# Mutations in a minibinder for 4-hydroxybenzoyl-CoA thioesterase

The target is bacterial 4-hydroxybenzoyl-CoA thioesterase: MKEFTTTIKVRSYECDIYGHVNNAVYLQYCEAARVEFLETMGYDLQKLKELNILLPIVRIEIDYKRPLFMNELIEVTVKWTGRRKSSAYFEQQIRKLPDGELAAKAKVTWVCTDLKGRPQPIPHLLLDAVKKHFGPVPEQFD

Starting binder: GEKNYTDAEILIIYKRLKKALAEGKNGQGERVFEKLNEAYTAKEYRRAIKLIRKNKKKLSKDEYKYLLIYANFRLKKAERREAAAAQ

Here is the predicted structure of the unmutated complex.
């Protein structure tokens, strides 16, 4: 399974007066990367909504390793590490560039629902698109 | 040793390291890399370098090469940080 990556420049309004990025903003970097991941496969959230597909996040676990500072260039990763029928499991990392120093690591659980919020199987169109661009998603059977 | 890497050079080293870790078959390179990621002080990076050398036989040629280059870069960065803080 290949990893998706994107690059973000830390902006001044994301930081306190000492230039440190607020911990909540790390989650916004992770979200931006997930949106770009979908766009790479030809989807965006509006297009999925038109297909009766929502992908709400139901759990995020994040470990903060190092602070981020104003004007740093960061790499944010997305790896689809597993799935069940309706659930998807991502790992995301935030790393400082150019040296790749780890700043944060997150585990994200995504559930495929219809527009009424009812869980539904992850559509084959998404599974086929990710397989084409990144390789097959490991299926969990426990 | 004395070489100071440009941003472009260290980015290349980092990307080559990630490729080598992804191609590793026994997971030992990734475990060593994780311990390196937990390091912050120069002492901790020196300990990580010892670990890389100790595990040479369990690492691919590229894993060993790029882990060692990368860890020495991180050590130099920590040494500079600590020297600046001592002033």
């Amino acid at each position: 399974m290949k990893e998706f990556t994107t690059t973000i420049k830390v902006r001044s309004y994301e930081c306190d007066i000492y230039g440190h990025v607020n911990n909540a903003v790390y989650l916004q970097y992770c979200e931006a990367a997930r949106v770009e991941f979908l766009e790479t496969m030809g989807y965006d959230l509006q297009k999925l909504k038109e297909l009766n597909i929502l992908l709400p996040i139901v759990r995020i676990e994040i470990d903060y390793k190092r602070p981020l500072f104003m004007n740093e260039l960061i790499e944010v990763t997305v790896k689809w590490t597993g799935r069940r029928k309706s659930s998807a499991y991502f790992e995301q990392q935030i790393r400082k560039l150019p040296d790749g120093e780890l700043a944060a690591k997150a585990k994200v659980t995504w559930v495929c629902t219809d527009l009424k919020g009812r869980p539904q199987p992850i559509p084959h169109l998404l599974l086929d698109a990710v397989k084409k661009h990144f390789g097959p998603v490991p299926e969990q059977f426990d | 040793g004395e070489k100071n890497y440009t941003d472009a050079e260290i980015l290349i080293i980092y990307k080559r390291l990630k490729k080598a870790l992804a191609e590793g078959k026994n997971g030992q390179g990734e475990r060593v890399f994780e311990k390196l990621n937990e390091a912050y002080t120069a002492k901790e990076y020196r300990r990580a370098i010892k670990l890389i050398r100790k595990n040479k036989k369990k690492l691919s040629k590229d894993e060993y090469k790029y882990l060692l280059i990368y860890a020495n870069f991180r050590l130099k960065k920590a040494e500079r940080r600590e020297a600046a803080a001592a002033q």

All structures and mutation effects here are inferred by computation, not measured.

1. Problem: In the starting binder, the first parent, Asn37 rests on target Leu102 and Lys77 forms salt bridges with target Asp99 and Glu101. What are glutamine in place of Asn37 and arginine in place of Lys77 likely to do to binding? Solution: Likely diminish it greatly, with no reliable bound structure. Both mutations preserve charge, so their extra length may matter.

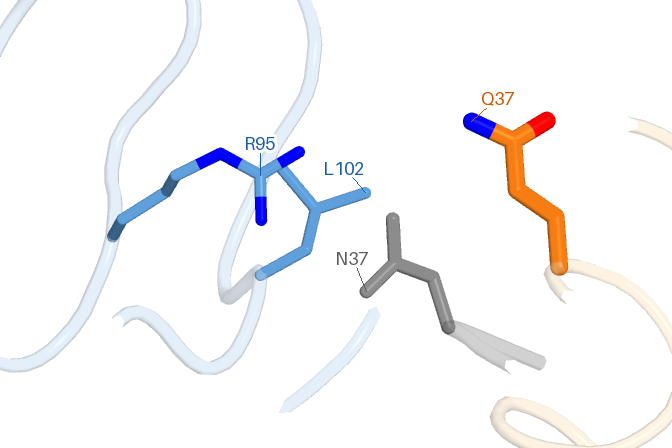
Glutamine in place of Asn37, overlaid on the parent's pose, with the old side chain gray, the new orange, and target Arg95 and Leu102 blue. Each close-up shows one of several predicted models, with close polar atoms joined by dashes; a bond that most other predictions lack is treated as absent in the text.

2. Problem: Binder Asn37 touches target Leu102, and Tyr70 hydrogen-bonds to the target backbone at Asp99 and Gly100. Would isoleucine in place of Asn37 and leucine in place of Tyr70 be a step backward? Solution: Yes, predicted binding worsens sharply. Both remove polar groups, but the binder's placement is too uncertain to show which matters.

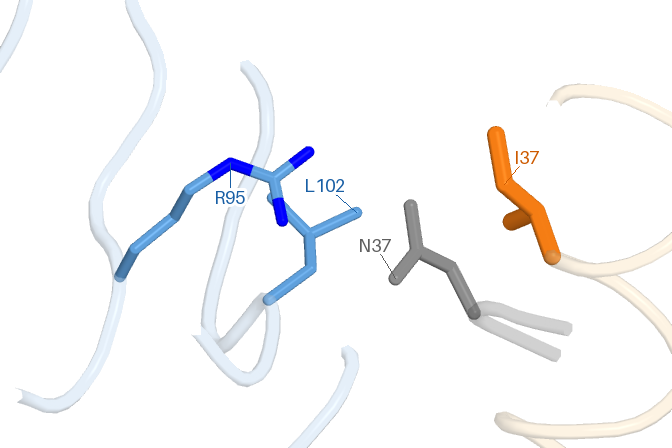
Isoleucine in place of Asn37, overlaid near target Arg95 and Leu102.

3. Problem: Binder Ile10 lies against target Pro98 and Asp99, and Ala39 makes a backbone hydrogen bond to target Arg66. Do methionine in place of Ile10 and tyrosine in place of Ala39 improve on the parent? Solution: No, the prediction is a large step backward, without a dependable pose. Tyrosine might crowd the binder's loop.

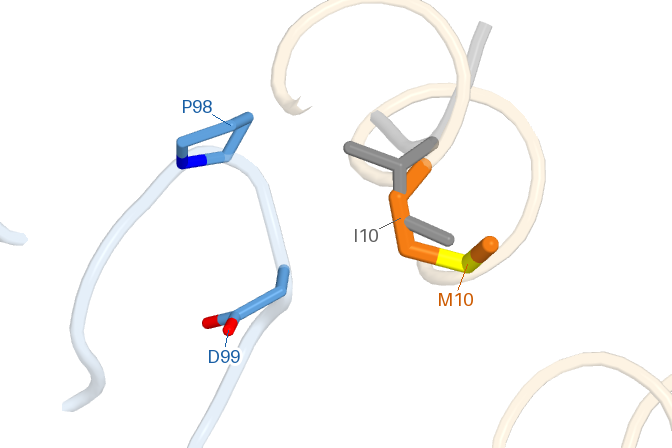
Methionine in place of Ile10, overlaid near target Pro98 and Asp99.

4. Problem: Binder Asn37 and Ala39 meet target Leu102 and Arg66, respectively. Which binds more tightly, the parent or a mutant with phenylalanine in place of Asn37 and tyrosine in place of Ala39? Solution: The parent, by a wide predicted margin. The mutant finds no convincing fit, perhaps for lack of room for the rings.

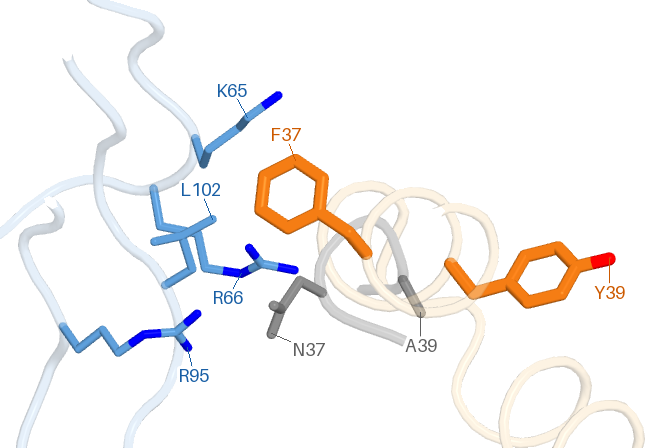
Phenylalanine and tyrosine in place of Asn37 and Ala39, overlaid near target Lys65, Arg66, Arg95 and Leu102.

5. Problem: Binder Asp7 touches target Pro98, and Asn37 target Leu102. What should methionine in place of Asp7 and glutamine in place of Asn37 do to binding? Solution: Likely weaken it severely, leaving the interface unresolved. Gln37 recurs from mutant 1, which casts suspicion on it without isolating it.

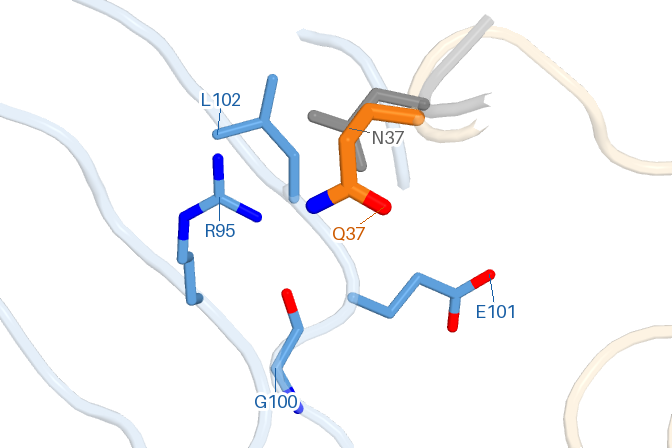
Glutamine in place of Asn37, overlaid near target Arg95, Gly100, Glu101 and Leu102.

6. Problem: Binder Leu11 and Phe73 cover target Pro98 and Asp99, respectively. Would alanine in place of Leu11 and tryptophan in place of Phe73 be a setback? Solution: Yes, modelled binding falls steeply and no clear pose emerges. Alanine may leave a gap, or tryptophan may overfill its space.

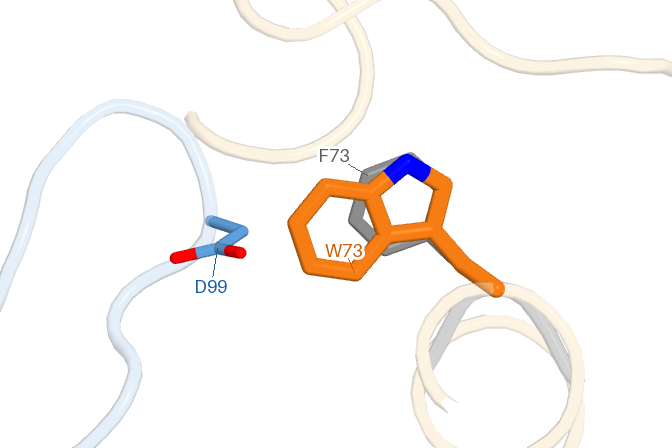
Tryptophan in place of Phe73, overlaid near target Asp99.

7. Problem: Binder Lys18 pairs with target Glu3 and Glu75, while Asn37 touches target Leu102. Are tyrosine in place of Lys18 and aspartate in place of Asn37 an improvement? Solution: No, they are predicted to be far worse. The new contacts are uncertain, but losing lysine's salt bridges is a plausible cost.

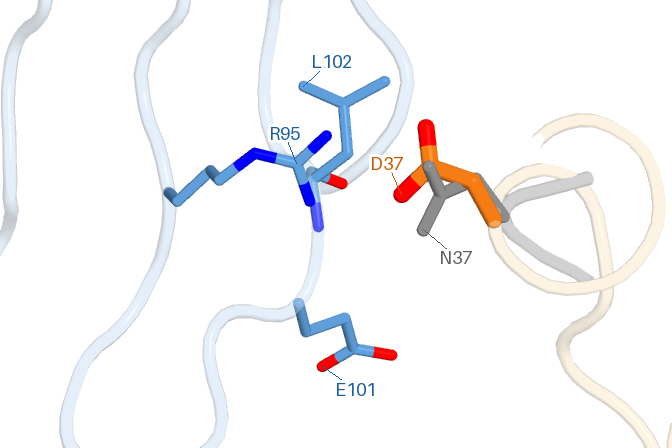
Aspartate in place of Asn37, overlaid near target Arg95, Glu101 and Leu102.

8. Problem: Binder Asp7 touches target Pro98, and Arg74 pairs with target Glu101 near the target's positive Arg66. With tyrosine in place of Asp7 and glutamine in place of Arg74, does mutant or parent bind more tightly? Solution: The parent is predicted to, by far. The mutant's pose is doubtful, and any relief from charge repulsion appears insufficient.

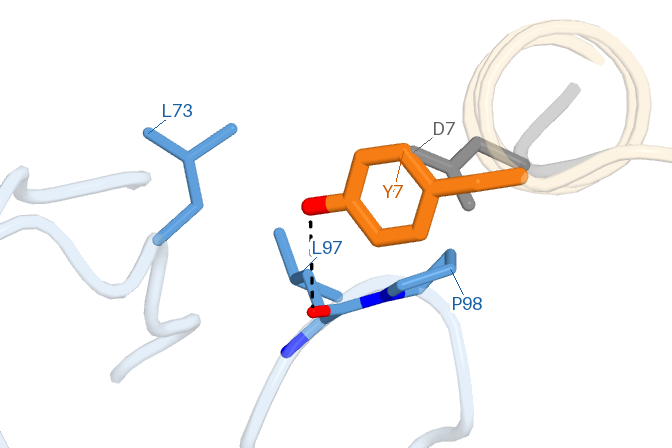
Tyrosine in place of Asp7, with target Leu73, Leu97 and Pro98.

9. Problem: Binder Asp7 and Ile10 both contact target Pro98. What are asparagine in place of Asp7 and leucine in place of Ile10 likely to do to binding? Solution: Likely diminish it. No trustworthy interface explains why, though charge or branching on this first helix may matter.

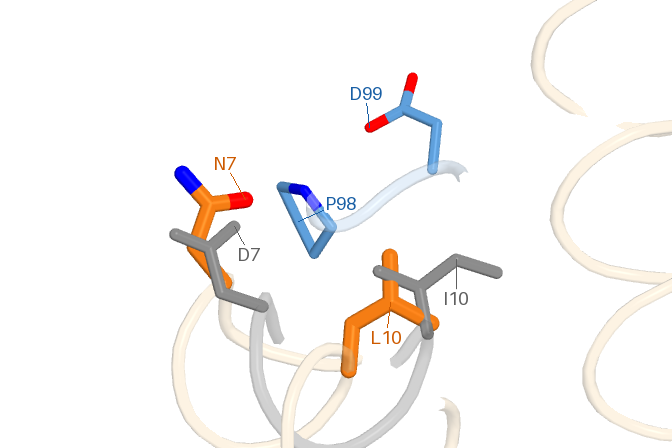
Asparagine and leucine in place of Asp7 and Ile10, with target Pro98 and Asp99.

10. Problem: Binder Glu38 pairs with target Lys65, and Lys77 with target Asp99 and Glu101. Would lysine in place of Glu38 and arginine in place of Lys77 be a step backward? Solution: Yes, a large one in predicted binding, with no settled pose. The reversed charge may repel target Lys65.

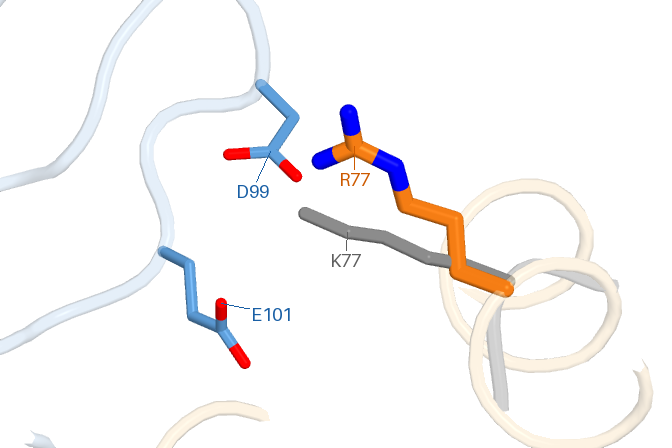
Arginine in place of Lys77, overlaid near target Asp99 and Glu101.

11. Problem: Binder Asp7 touches target Pro98, and Tyr70 bonds to the target backbone at Asp99 and Gly100. Do glutamate in place of Asp7 and leucine in place of Tyr70 improve on the parent? Solution: Yes, predicted binding improves, and this mutant becomes the parent. Glu7 still touches Pro98, while Leu70 rests on Asp99 without hydrogen bonds. Binder Tyr45 gains a hydrogen bond to target Glu101, and binder Arg74 gains one to Asp99's backbone. The smaller leucine may let these neighbours settle, though neither mutation is tested alone.

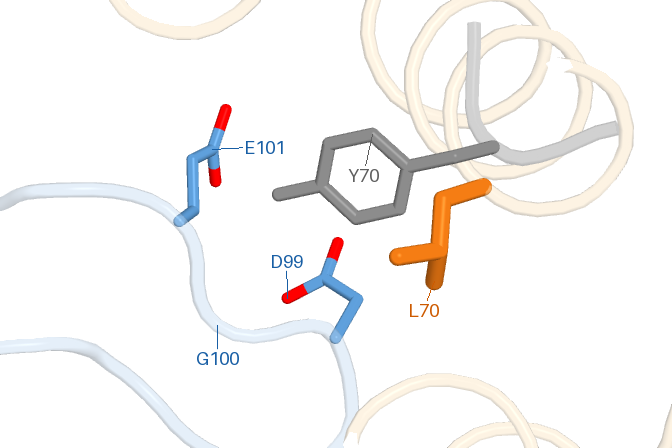
Leucine in place of Tyr70, with target Asp99, Gly100 and Glu101.

12. Problem: Binder Glu7 and Leu70 touch target Pro98 and Asp99, respectively. With tyrosine in place of each, does mutant or parent bind more tightly? Solution: Predictions strongly favor the parent, and cannot place the mutant reliably. Only Tyr7 distinguishes it from the starting binder, suggesting that a ring fits poorly there.

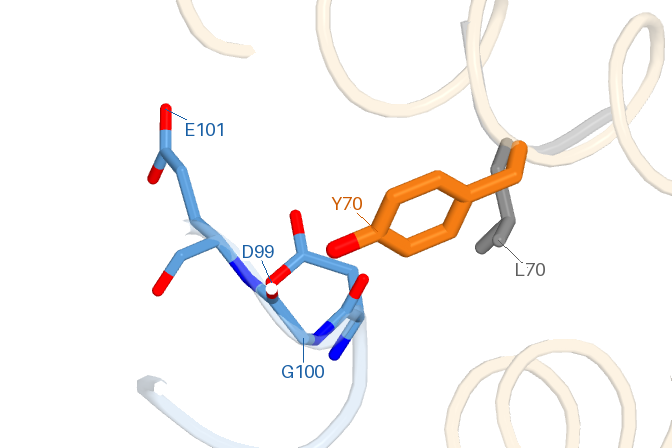
Tyrosine in place of Leu70, overlaid near target Asp99, Gly100 and Glu101.

13. Problem: Binder Ala39 bonds to target Arg66, and Arg74 now pairs with target Asp99 and bonds to the nearby backbone. How should glutamine in place of Ala39 and asparagine in place of Arg74 affect binding? Solution: Likely reduce it greatly, with the pose left undefined. Short, neutral asparagine probably cannot replace arginine's contacts.

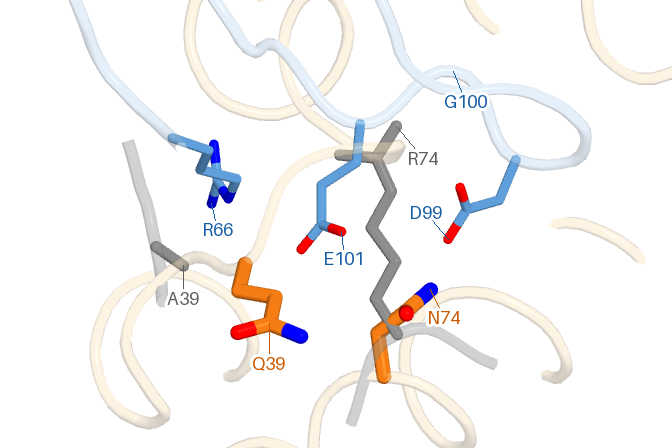
Glutamine and asparagine in place of Ala39 and Arg74, overlaid near target Arg66, Asp99, Gly100 and Glu101.

14. Problem: Binder Leu11 covers target Pro98, and Arg74 holds target Asp99. Would aspartate in place of Leu11 and tyrosine in place of Arg74 be a setback? Solution: Yes, computed binding is much poorer, with no credible complex. Lost nonpolar packing and a more negative surface could both contribute.

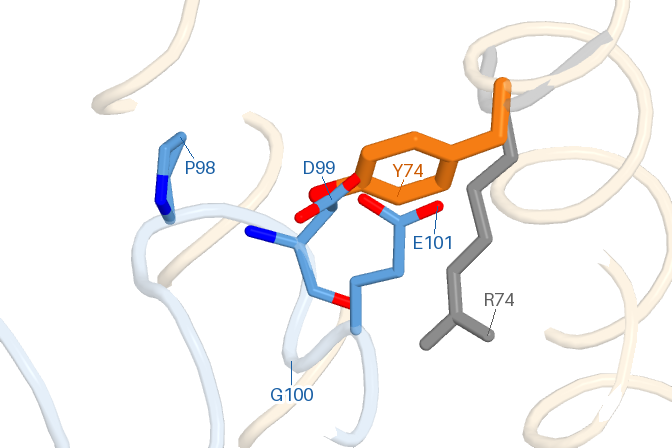
Tyrosine in place of Arg74, overlaid near target Pro98, Asp99, Gly100 and Glu101.

15. Problem: Binder Arg74 and Lys77 engage target Asp99 and Glu101. Are alanine in place of Arg74 and isoleucine in place of Lys77 an improvement? Solution: No, a major decline is predicted, and the placement is unclear. The target's acidic loop probably needs these positive partners.

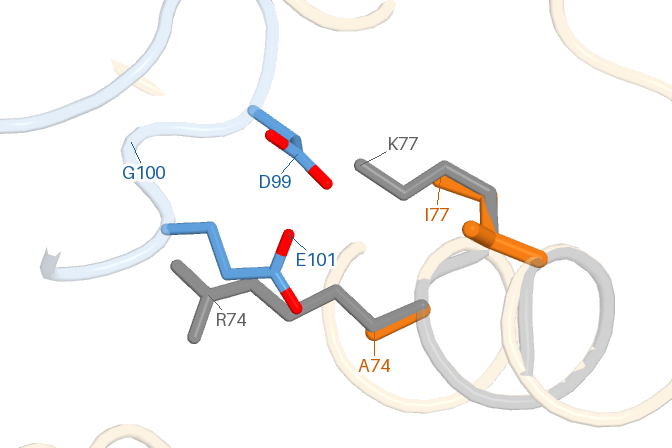
Alanine and isoleucine in place of Arg74 and Lys77, overlaid near target Asp99, Gly100 and Glu101.

16. Problem: Binder Tyr14 hydrogen-bonds to target Glu75, and Phe33 leans on target Arg95. With phenylalanine in place of Tyr14 and tyrosine in place of Phe33, does mutant or parent bind more tightly? Solution: The parent is expected to. Phe14 still covers target Leu97, Asp99 and Gly100 but loses Glu75, while Tyr33 only grazes target Arg95 and Gly100. The missing hydroxyl may contribute, despite a new salt bridge from binder Arg81 to target Glu101.

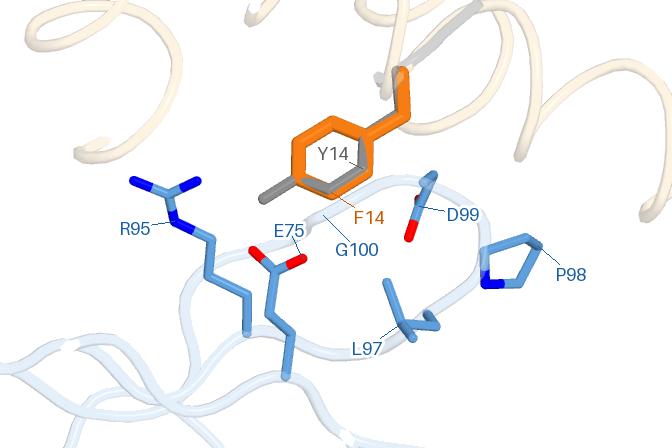
Phenylalanine in place of Tyr14, with target Glu75, Arg95 and Leu97 through Gly100.

17. Problem: Binder Leu11 touches target Pro98, and Arg74 pairs with target Asp99. What are phenylalanine in place of Leu11 and glutamate in place of Arg74 likely to do to binding? Solution: Likely diminish it sharply. The contacts cannot be assigned, but glutamate plausibly repels target Asp99 and Glu101.

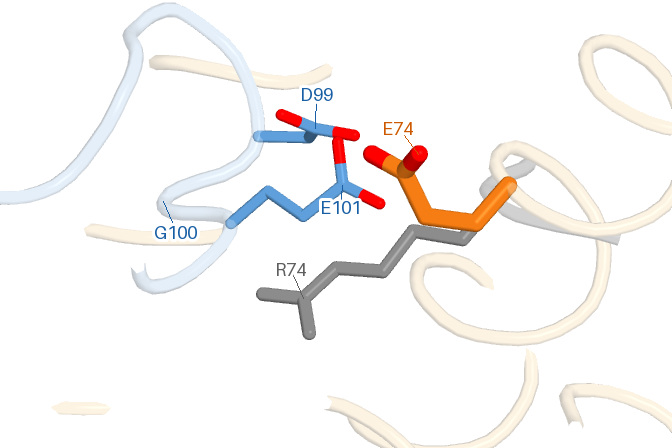
Glutamate in place of Arg74, overlaid near target Asp99, Gly100 and Glu101.

18. Problem: Binder Phe33 rests on target Arg95, and Leu70 on target Asp99. Would leucine in place of Phe33 and asparagine in place of Leu70 be a step backward? Solution: No, a predicted step forward, making this the parent. Leu33 has no consistent target contact, while Asn70 hydrogen-bonds to Asp99's backbone. Target Arg95 gains a bond with binder Tyr14 and loses one with binder Asn37. Asparagine may offer hydrogen bonding without tyrosine's bulk, though either mutation could be responsible.

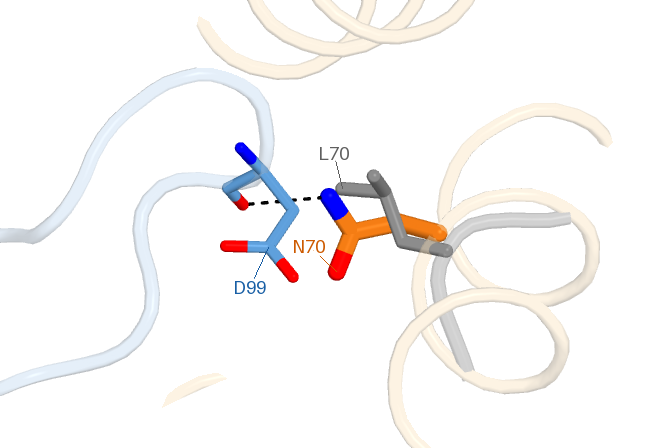
Asparagine in place of Leu70, with target Asp99.

19. Problem: Binder Ile10 contacts target Pro98 and Asp99, and Asn37 target Leu102. Do methionine in place of Ile10 and serine in place of Asn37 improve on the parent? Solution: No, predicted binding is weaker. Both keep their packing, and Ser37 hydrogen-bonds to target Arg95. However, binder Tyr14 and Tyr45 lose their respective bonds to target Arg95 and Arg66, which may outweigh the gain.

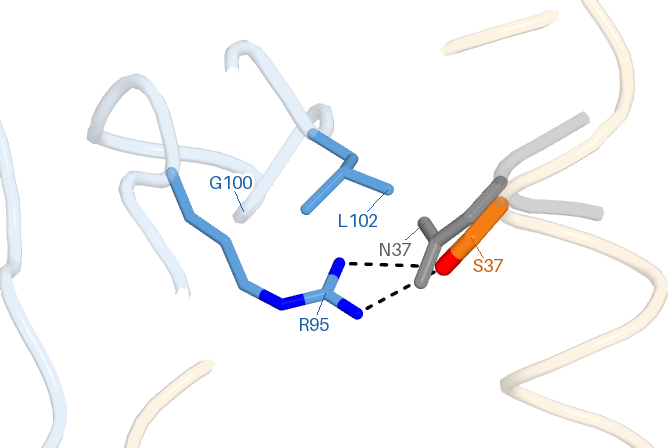
Serine in place of Asn37, with target Arg95, Gly100 and Leu102.

The best design is mutant 18, which carries Glu7, Leu33 and Asn70 and is predicted to bind far better than the start: GEKNYTEAEILIIYKRLKKALAEGKNGQGERVLEKLNEAYTAKEYRRAIKLIRKNKKKLSKDEYKYLLINANFRLKKAERREAAAAQ

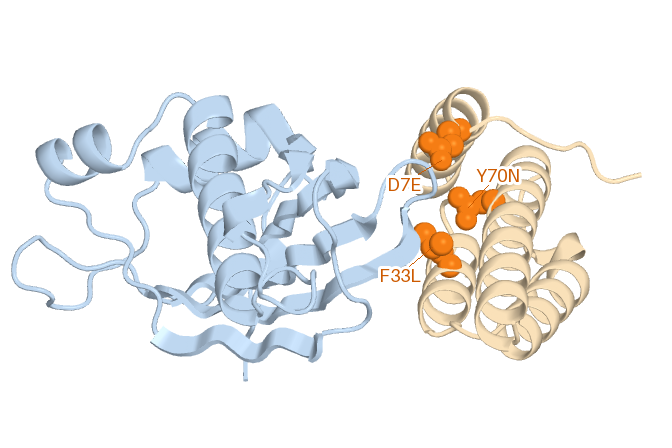
The final complex, with the target pale blue, the binder pale orange and side chains changed from the start as orange spheres.

The predictions favor a binder that surrounds the target loop at Pro98 and Asp99. On the binder's first helix, that means acidic Glu7 and aliphatic Ile10 and Leu11 against the proline, with Tyr14 bonding to target Glu75 and Arg95 and Lys18 pairing with Glu75. On its fourth helix, they favor compact, polar Asn70, aromatic Phe73, and positive Arg74 and Lys77 facing target Asp99 and Glu101. Binder Asn37 against target Leu102, small Ala39 beside target Arg66, and Tyr45 bonding to target Arg66 and Glu101 support these contacts.

The predictions disfavor tyrosine at binder position 7, bulkier residues at 37 or 39, losing the Tyr14 hydroxyl, and removing positive charge at 18, 74 or 77. Since the mutations come in pairs, these preferences for single positions remain inferences.